The nanobody covered a largely helical surface on its target, a PH domain-containing protein from Pseudomonadota, where aromatic and acidic side chains lay around a pair of glycines and an adjoining loop. All structures and binding effects here are model predictions, and experiments might show something different.

Target sequence: MDQRDEKRAWVTAIMTFIETQPYDPDRCARYVYTEALDAQAYRYRDRRLDTLLDTIGGMSAGDEFHYSRDELVEMLRSYLRDAE

Starting nanobody: QVQLVESGGGVVQPGRSLRLSCAASGSISSFTILGWYRQAPGKQRELVASITSGDDRINYADSVKGRFTISRDNSKNTMYLQMNSLKPEDTAVYYCYAFSFFLARISGDGDLDYWGQGTQVTVSS

Co-folded model of the target and the binder:
Amino acid sequence: MDQRDEKRAWVTAIMTFIETQPYDPDRCARYVYTEALDAQAYRYRDRRLDTLLDTIGGMSAGDEFHYSRDELVEMLRSYLRDAE
Amino acid sequence: QVQLVESGGGVVQPGRSLRLSCAASGSISSFTILGWYRQAPGKQRELVASITSGDDRINYADSVKGRFTISRDNSKNTMYLQMNSLKPEDTAVYYCYAFSFFLARISGDGDLDYWGQGTQVTVSS
């Protein structure tokens, strides 16, 4: 599996988690933190992916930094469109 | 370890301006959130202004909108808070703040946020 396919599977898994669970920004941030470490996702050196992961993870910094479910899903879909 | 150092605080009359600076020992482009908090005596610390690097979203507390401007200069590893039309209610210790999801990722369970030591701003006639 090449790195492009791995990254796309990763972003799709995040989006599925957000869409299929009751929405909780802190839980989304924790999911991304745990999954990014397990997969060593930063090894791809992909700035768009790194920025996306950091944005979601940044929601753990406080309520002021929360995005809505729709905002997060659109960010993830935008990444997938641009990575094609 | 990241260090944040504030400068530019002082005593000024109402209606005047101050510019706070926050110099970082690491690259500020690696922080997810950069911001300023303030704490007046006997009050809880509150967010004044922040920049989220992913979408450059800028947030301001309602009490400072239109008067304060946050900015950054990545080449100088410095964040700024321009404070115009200062009021006595702005009197507080101002802290620069940084959050880095990336640094936590490479160090495992390390700290996600970093705080400066604070700089006093006093607005008094």

Numbering is sequential along each chain, with no antibody scheme. At the start, the binder's CDR3 lay over target V32, Y33, Y42, D54, G57, G58 and A61. CDR2 met the target loop around Y67 and nearby F65, while CDR1 touched target D54, G58 and F65. Each mutant was built on the best design so far, the incumbent, and compared with it. Residues below are the binder's unless marked as the target's.

## Mutant 1

With D55S + Y97E + F101V, predicted affinity fell sharply. D55 had hydrogen-bonded to target Y67, Y97 had grazed target A61, and F101 had covered target V32, Y33, D54 and G57. The mutant could not be placed reliably, so its contacts were unknown, but valine probably could not fill the ring's space.

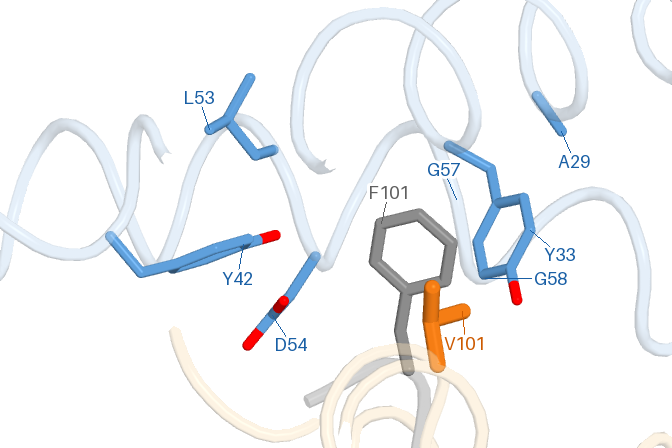
F101V laid onto the earlier pose near target Y33, D54 and G57, with the old side chain gray, the new one orange and target residues blue. Throughout, dashed lines are the polar contacts of just the one model drawn; the text goes by what most predictions agree on, which may be fewer bonds.

## Mutant 2

S50L + T52S caused a large fall in predicted affinity. In CDR2, S50 had rested against target F65, and T52 had brushed target F65 and Y67. No dependable binding arrangement emerged. Leucine may have crowded the site, or serine offered too little surface.

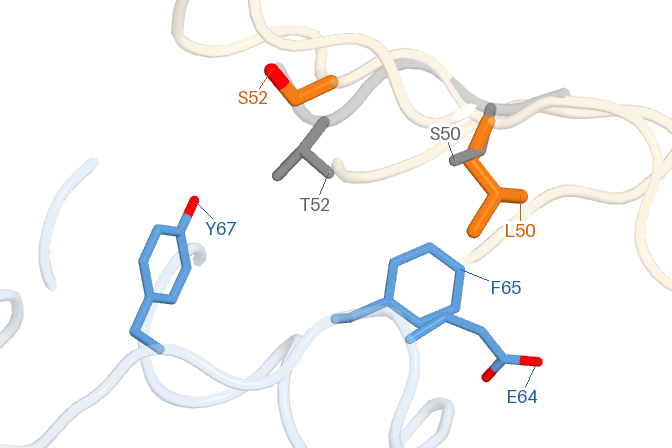
S50L + T52S laid onto the earlier pose beside target F65 and Y67.

## Mutant 3

Predicted affinity fell steeply with F99E + A104L + D109W. Of these CDR3 residues, only F99 had made lasting contact, lying over target G57, G58 and A61. The mutant's placement was uncertain. Glycines expose the helix backbone, a surface that plausibly suits a flat ring better than a carboxylate.

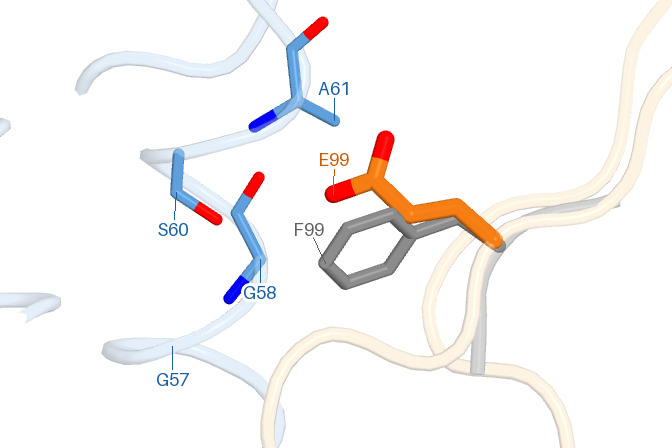
F99E laid onto the earlier pose over target G57, G58 and A61.

## Mutant 4

G54V + D109T + L112G raised predicted affinity and became the incumbent. G54 in CDR2 had only skimmed target T51 and T55, whereas valine pressed against both and reached target M75. Neither T109 nor G112 held a lasting contact. Elsewhere, T32, L47 and T52 gained target T51, F65 and Y67 respectively, while F99 lost target A61. Valine's nonpolar contact was the likeliest cause, though it was not isolated.

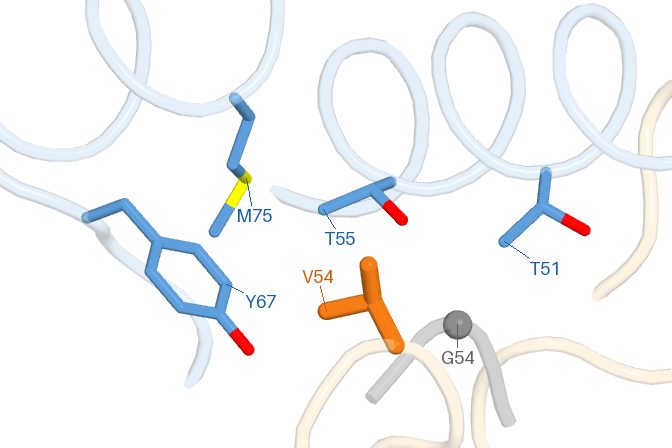
G54V beside target T51, T55 and M75.

## Mutant 5

For S50T + D55V + F99Y, predicted affinity fell a long way. S50 had touched target F65, D55 had bonded to target Y67, and F99 had covered target D54, G57 and G58. Valine cannot accept the aspartate's hydrogen bond, but with no trustworthy structure the cause stayed open.

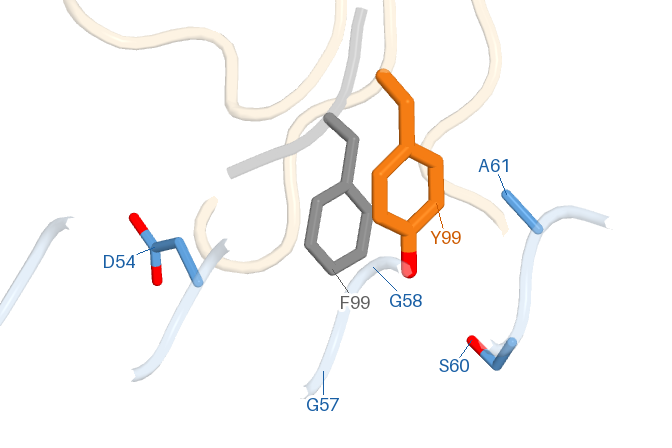
F99Y near target D54, G57 and G58.

## Mutant 6

D55Y + F101A + R105V lowered predicted affinity. Y55 lost the contact with target Y67. A101 kept target Y33 but gave up target D54 and G57, including a backbone hydrogen bond to the aspartate. V105 only grazed target Y33 and L37, where arginine had leaned on target L37 and Y42. Both shortened CDR3 side chains probably left too much surface uncovered.

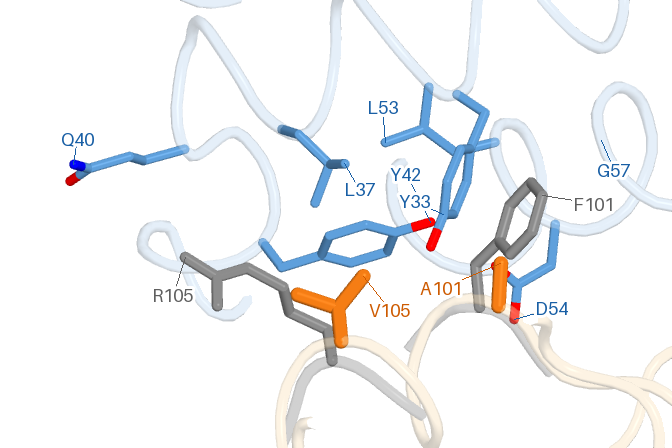
F101A + R105V among target Y33, L37, Y42 and D54.

## Mutant 7

A large fall in predicted affinity followed D55W + R57I + F102L. D55 and R57 had both met target Y67, and R57 had formed a salt bridge with target E71. F102 had contacted target Y42, D50 and D54. The complex could not be modelled with confidence, and losing CDR2's polar pairings may have contributed.

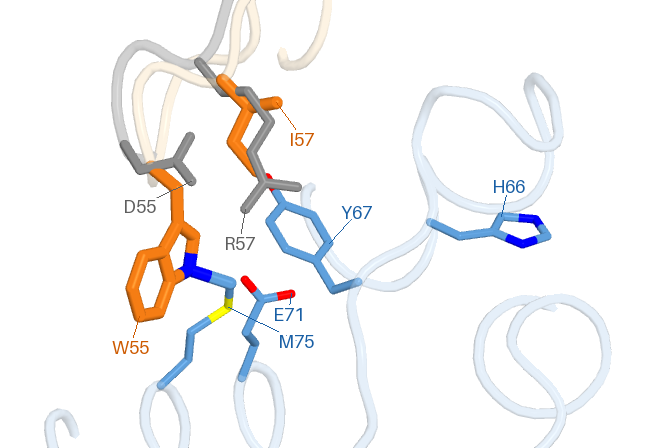
D55W + R57I near target Y67 and E71.

## Mutant 8

F102Y left predicted affinity about level and was not kept. Tyrosine retained the contact with target Y42 and the backbone hydrogen bond to target D54. It lost target D50, and V54 slipped from target M75. The added hydroxyl apparently found no useful partner.

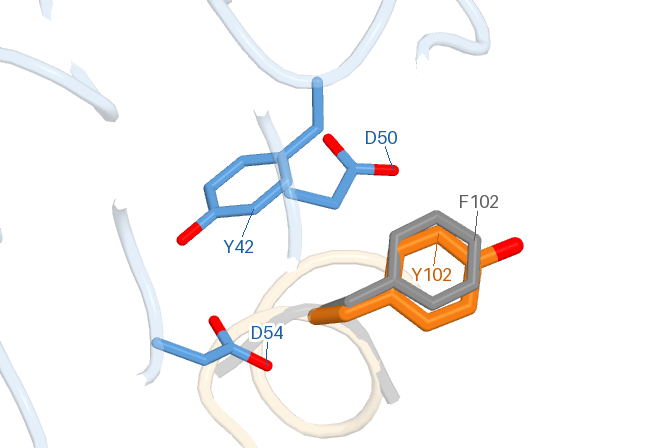
F102Y beside target Y42, D50 and D54.

## Mutant 9

With R105K, predicted affinity was essentially unchanged, and the incumbent stayed. Lysine still lay against target Y42 but no longer against target L37. Arginine's guanidinium group therefore seemed dispensable here.

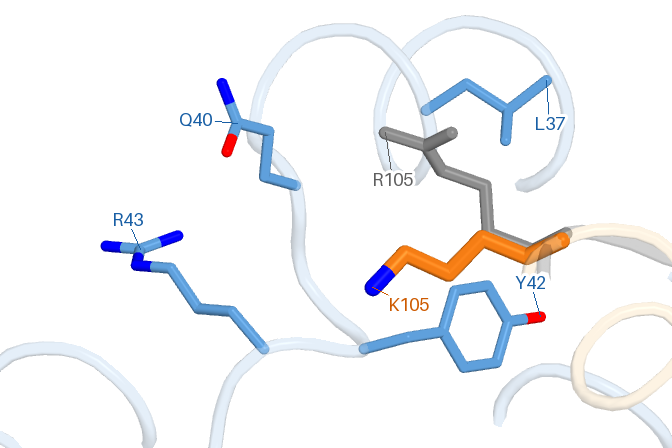
R105K beside target L37 and Y42.

## Mutant 10

V54G + F99H + F101W made predicted affinity fall heavily. Restoring glycine removed the contact with target M75 and loosened those with target T51 and T55. H99 kept only target G58. W101 kept target Y33 and its backbone bond to target D54, but lost close packing with target D54 and G57. Aromatic character alone appeared insufficient without the fit.

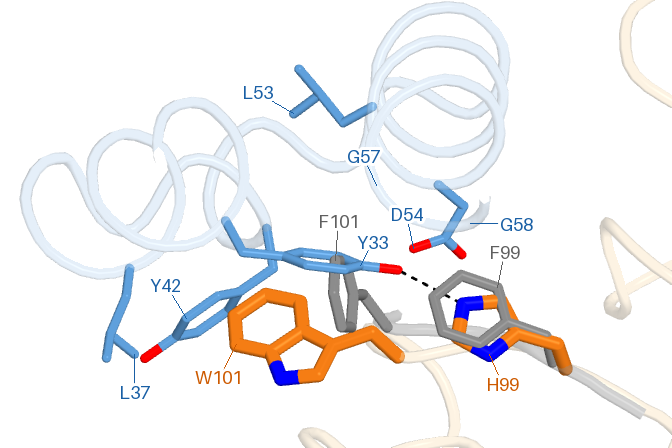
F99H + F101W near target Y33, D54, G57 and G58.

## Mutant 11

Predicted affinity fell with V54W + F99R. Tryptophan kept valine's partners and added target R48 and L52. Arginine, however, merely brushed the surface around target G57 and G58, and F101 lost target G57 too. Weaker cover of the glycines may have outweighed the tryptophan's reach, or its bulk may itself have hurt.

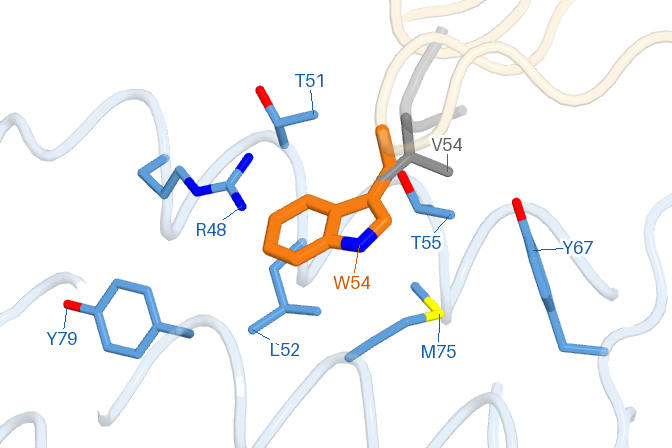
V54W among target R48, T51, L52, T55 and M75.

## Mutant 12

T52I raised predicted affinity and was carried forward. Threonine had touched target Y67, while isoleucine lay against both target F65 and Y67. S50 lost target F65 and F101 lost target G57, yet the balance was favorable. Exchanging a hydroxyl for a larger nonpolar group probably suited these aromatic rings.

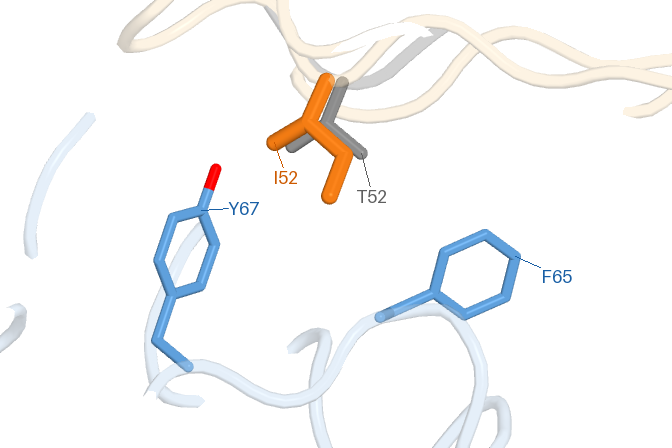
T52I against target F65 and Y67.

## Mutant 13

With T32K + R57F + S100Y, predicted affinity fell sharply. T32 in CDR1 had sat against target T51 and D54, S100 had hydrogen-bonded to target D54, and R57 had paired with target E71. No reliable placement was found. Bulky groups may have crowded the target aspartate, and phenylalanine could not preserve the salt bridge.

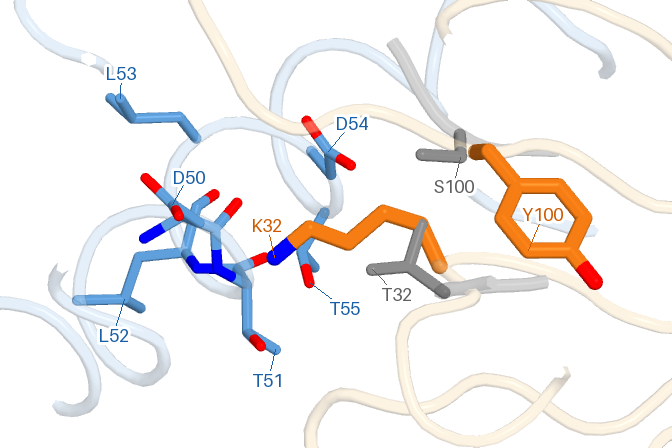
T32K + S100Y laid onto the earlier pose near target T51 and D54.

## Mutant 14

N59S + F99Y lowered predicted affinity. S59 lost a faint contact with target E64, and Y99 shifted from target G57 and G58 to target G58 and A61. F101 gained target V32 and G57, but its backbone and S100 both lost their hydrogen bonds to target D54. Those losses may explain the fall, although neither replacement was isolated.

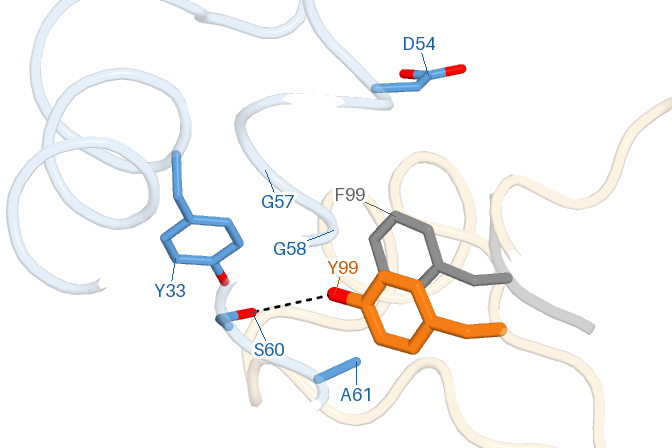
F99Y near target G57, G58 and A61.

## Mutant 15

Predicted affinity rose with F102I + R105F, making it the incumbent. I102 left target Y42 and settled against target D50, L53 and D54, keeping its backbone hydrogen bond. F105 took over arginine's contacts with target L37 and Y42, and F101 gained target V32, L53 and G57. Together they seemed to build a better-fitting hydrophobic cluster.

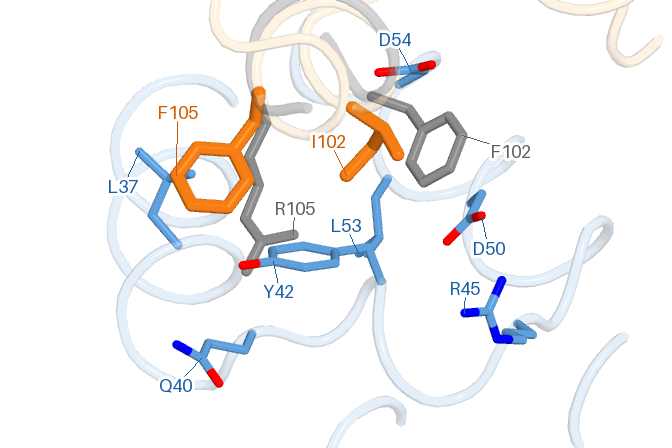
F102I + R105F among target L37, Y42, D50, L53 and D54.

## Mutant 16

F99Y + I106R + D113N brought a rise in predicted affinity and was kept. Y99 covered target D54 as well as both glycines, and hydrogen-bonded to the backbone of target G57. I106 had rested on target Y42, whereas arginine bonded to that residue's backbone and formed a salt bridge with target D50, despite the like charge of target R45 nearby. N113 still only grazed target A61, and F105 gained target Y33 and A36. F99Y had also appeared in two losing mutants, so any benefit from it probably depended on its surroundings.

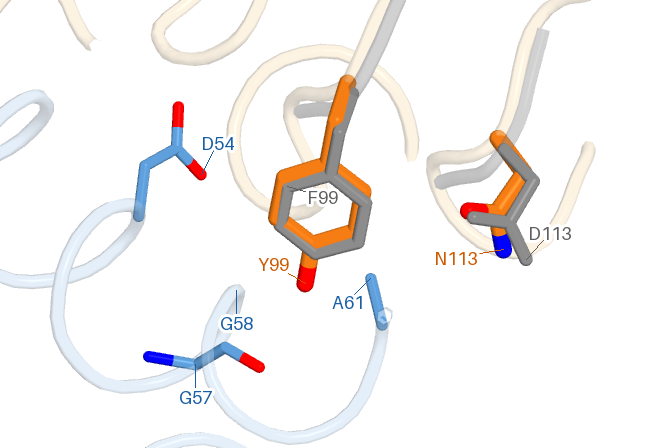
F99Y + D113N near target D54, G57, G58 and A61.

## What the predictions favored

Mutant 16 was the best design overall, with predicted affinity far above the start. It carried T52I + G54V + F99Y + F102I + R105F + I106R + D109T + L112G + D113N.

Final nanobody: QVQLVESGGGVVQPGRSLRLSCAASGSISSFTILGWYRQAPGKQRELVASIISVDDRINYADSVKGRFTISRDNSKNTMYLQMNSLKPEDTAVYYCYAYSFILAFRSGTGDGNYWGQGTQVTVSS

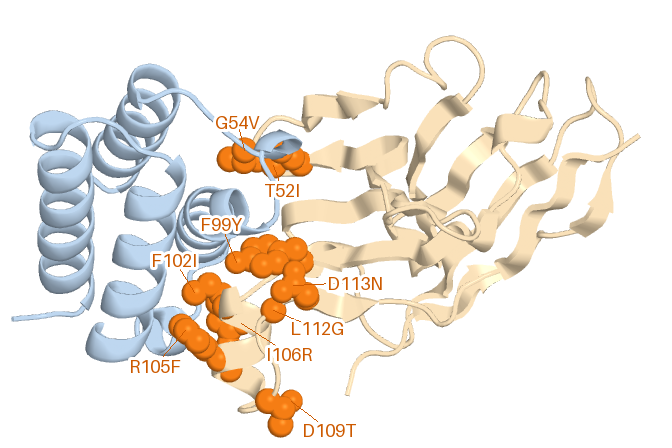
The final complex, with the target pale blue, the binder pale orange and side chains that differ from the start as orange spheres.

The predictions favored a hydrophobic CDR3 cluster of F101, I102 and F105 over target Y33, L37, Y42 and L53, with Y99 covering the target glycines. Target D54 was the polar hub, bonded by T32, S100 and the backbone at 101 and 102, while R106 supplied a positive charge for target D50.

In CDR2, they favored branched nonpolar side chains: I52 against target F65 and Y67, and V54 against target T51, T55 and M75. D55 and R57 stayed as polar partners for target Y67 and E71.

Among the gains, only T52I was tested alone, so the other preferences remained inferences. With that caveat, the predictions argued against charge at 99, smaller side chains at 101, bulk at 32 and 100 beside target D54, and removing the polar pairings at 55 and 57.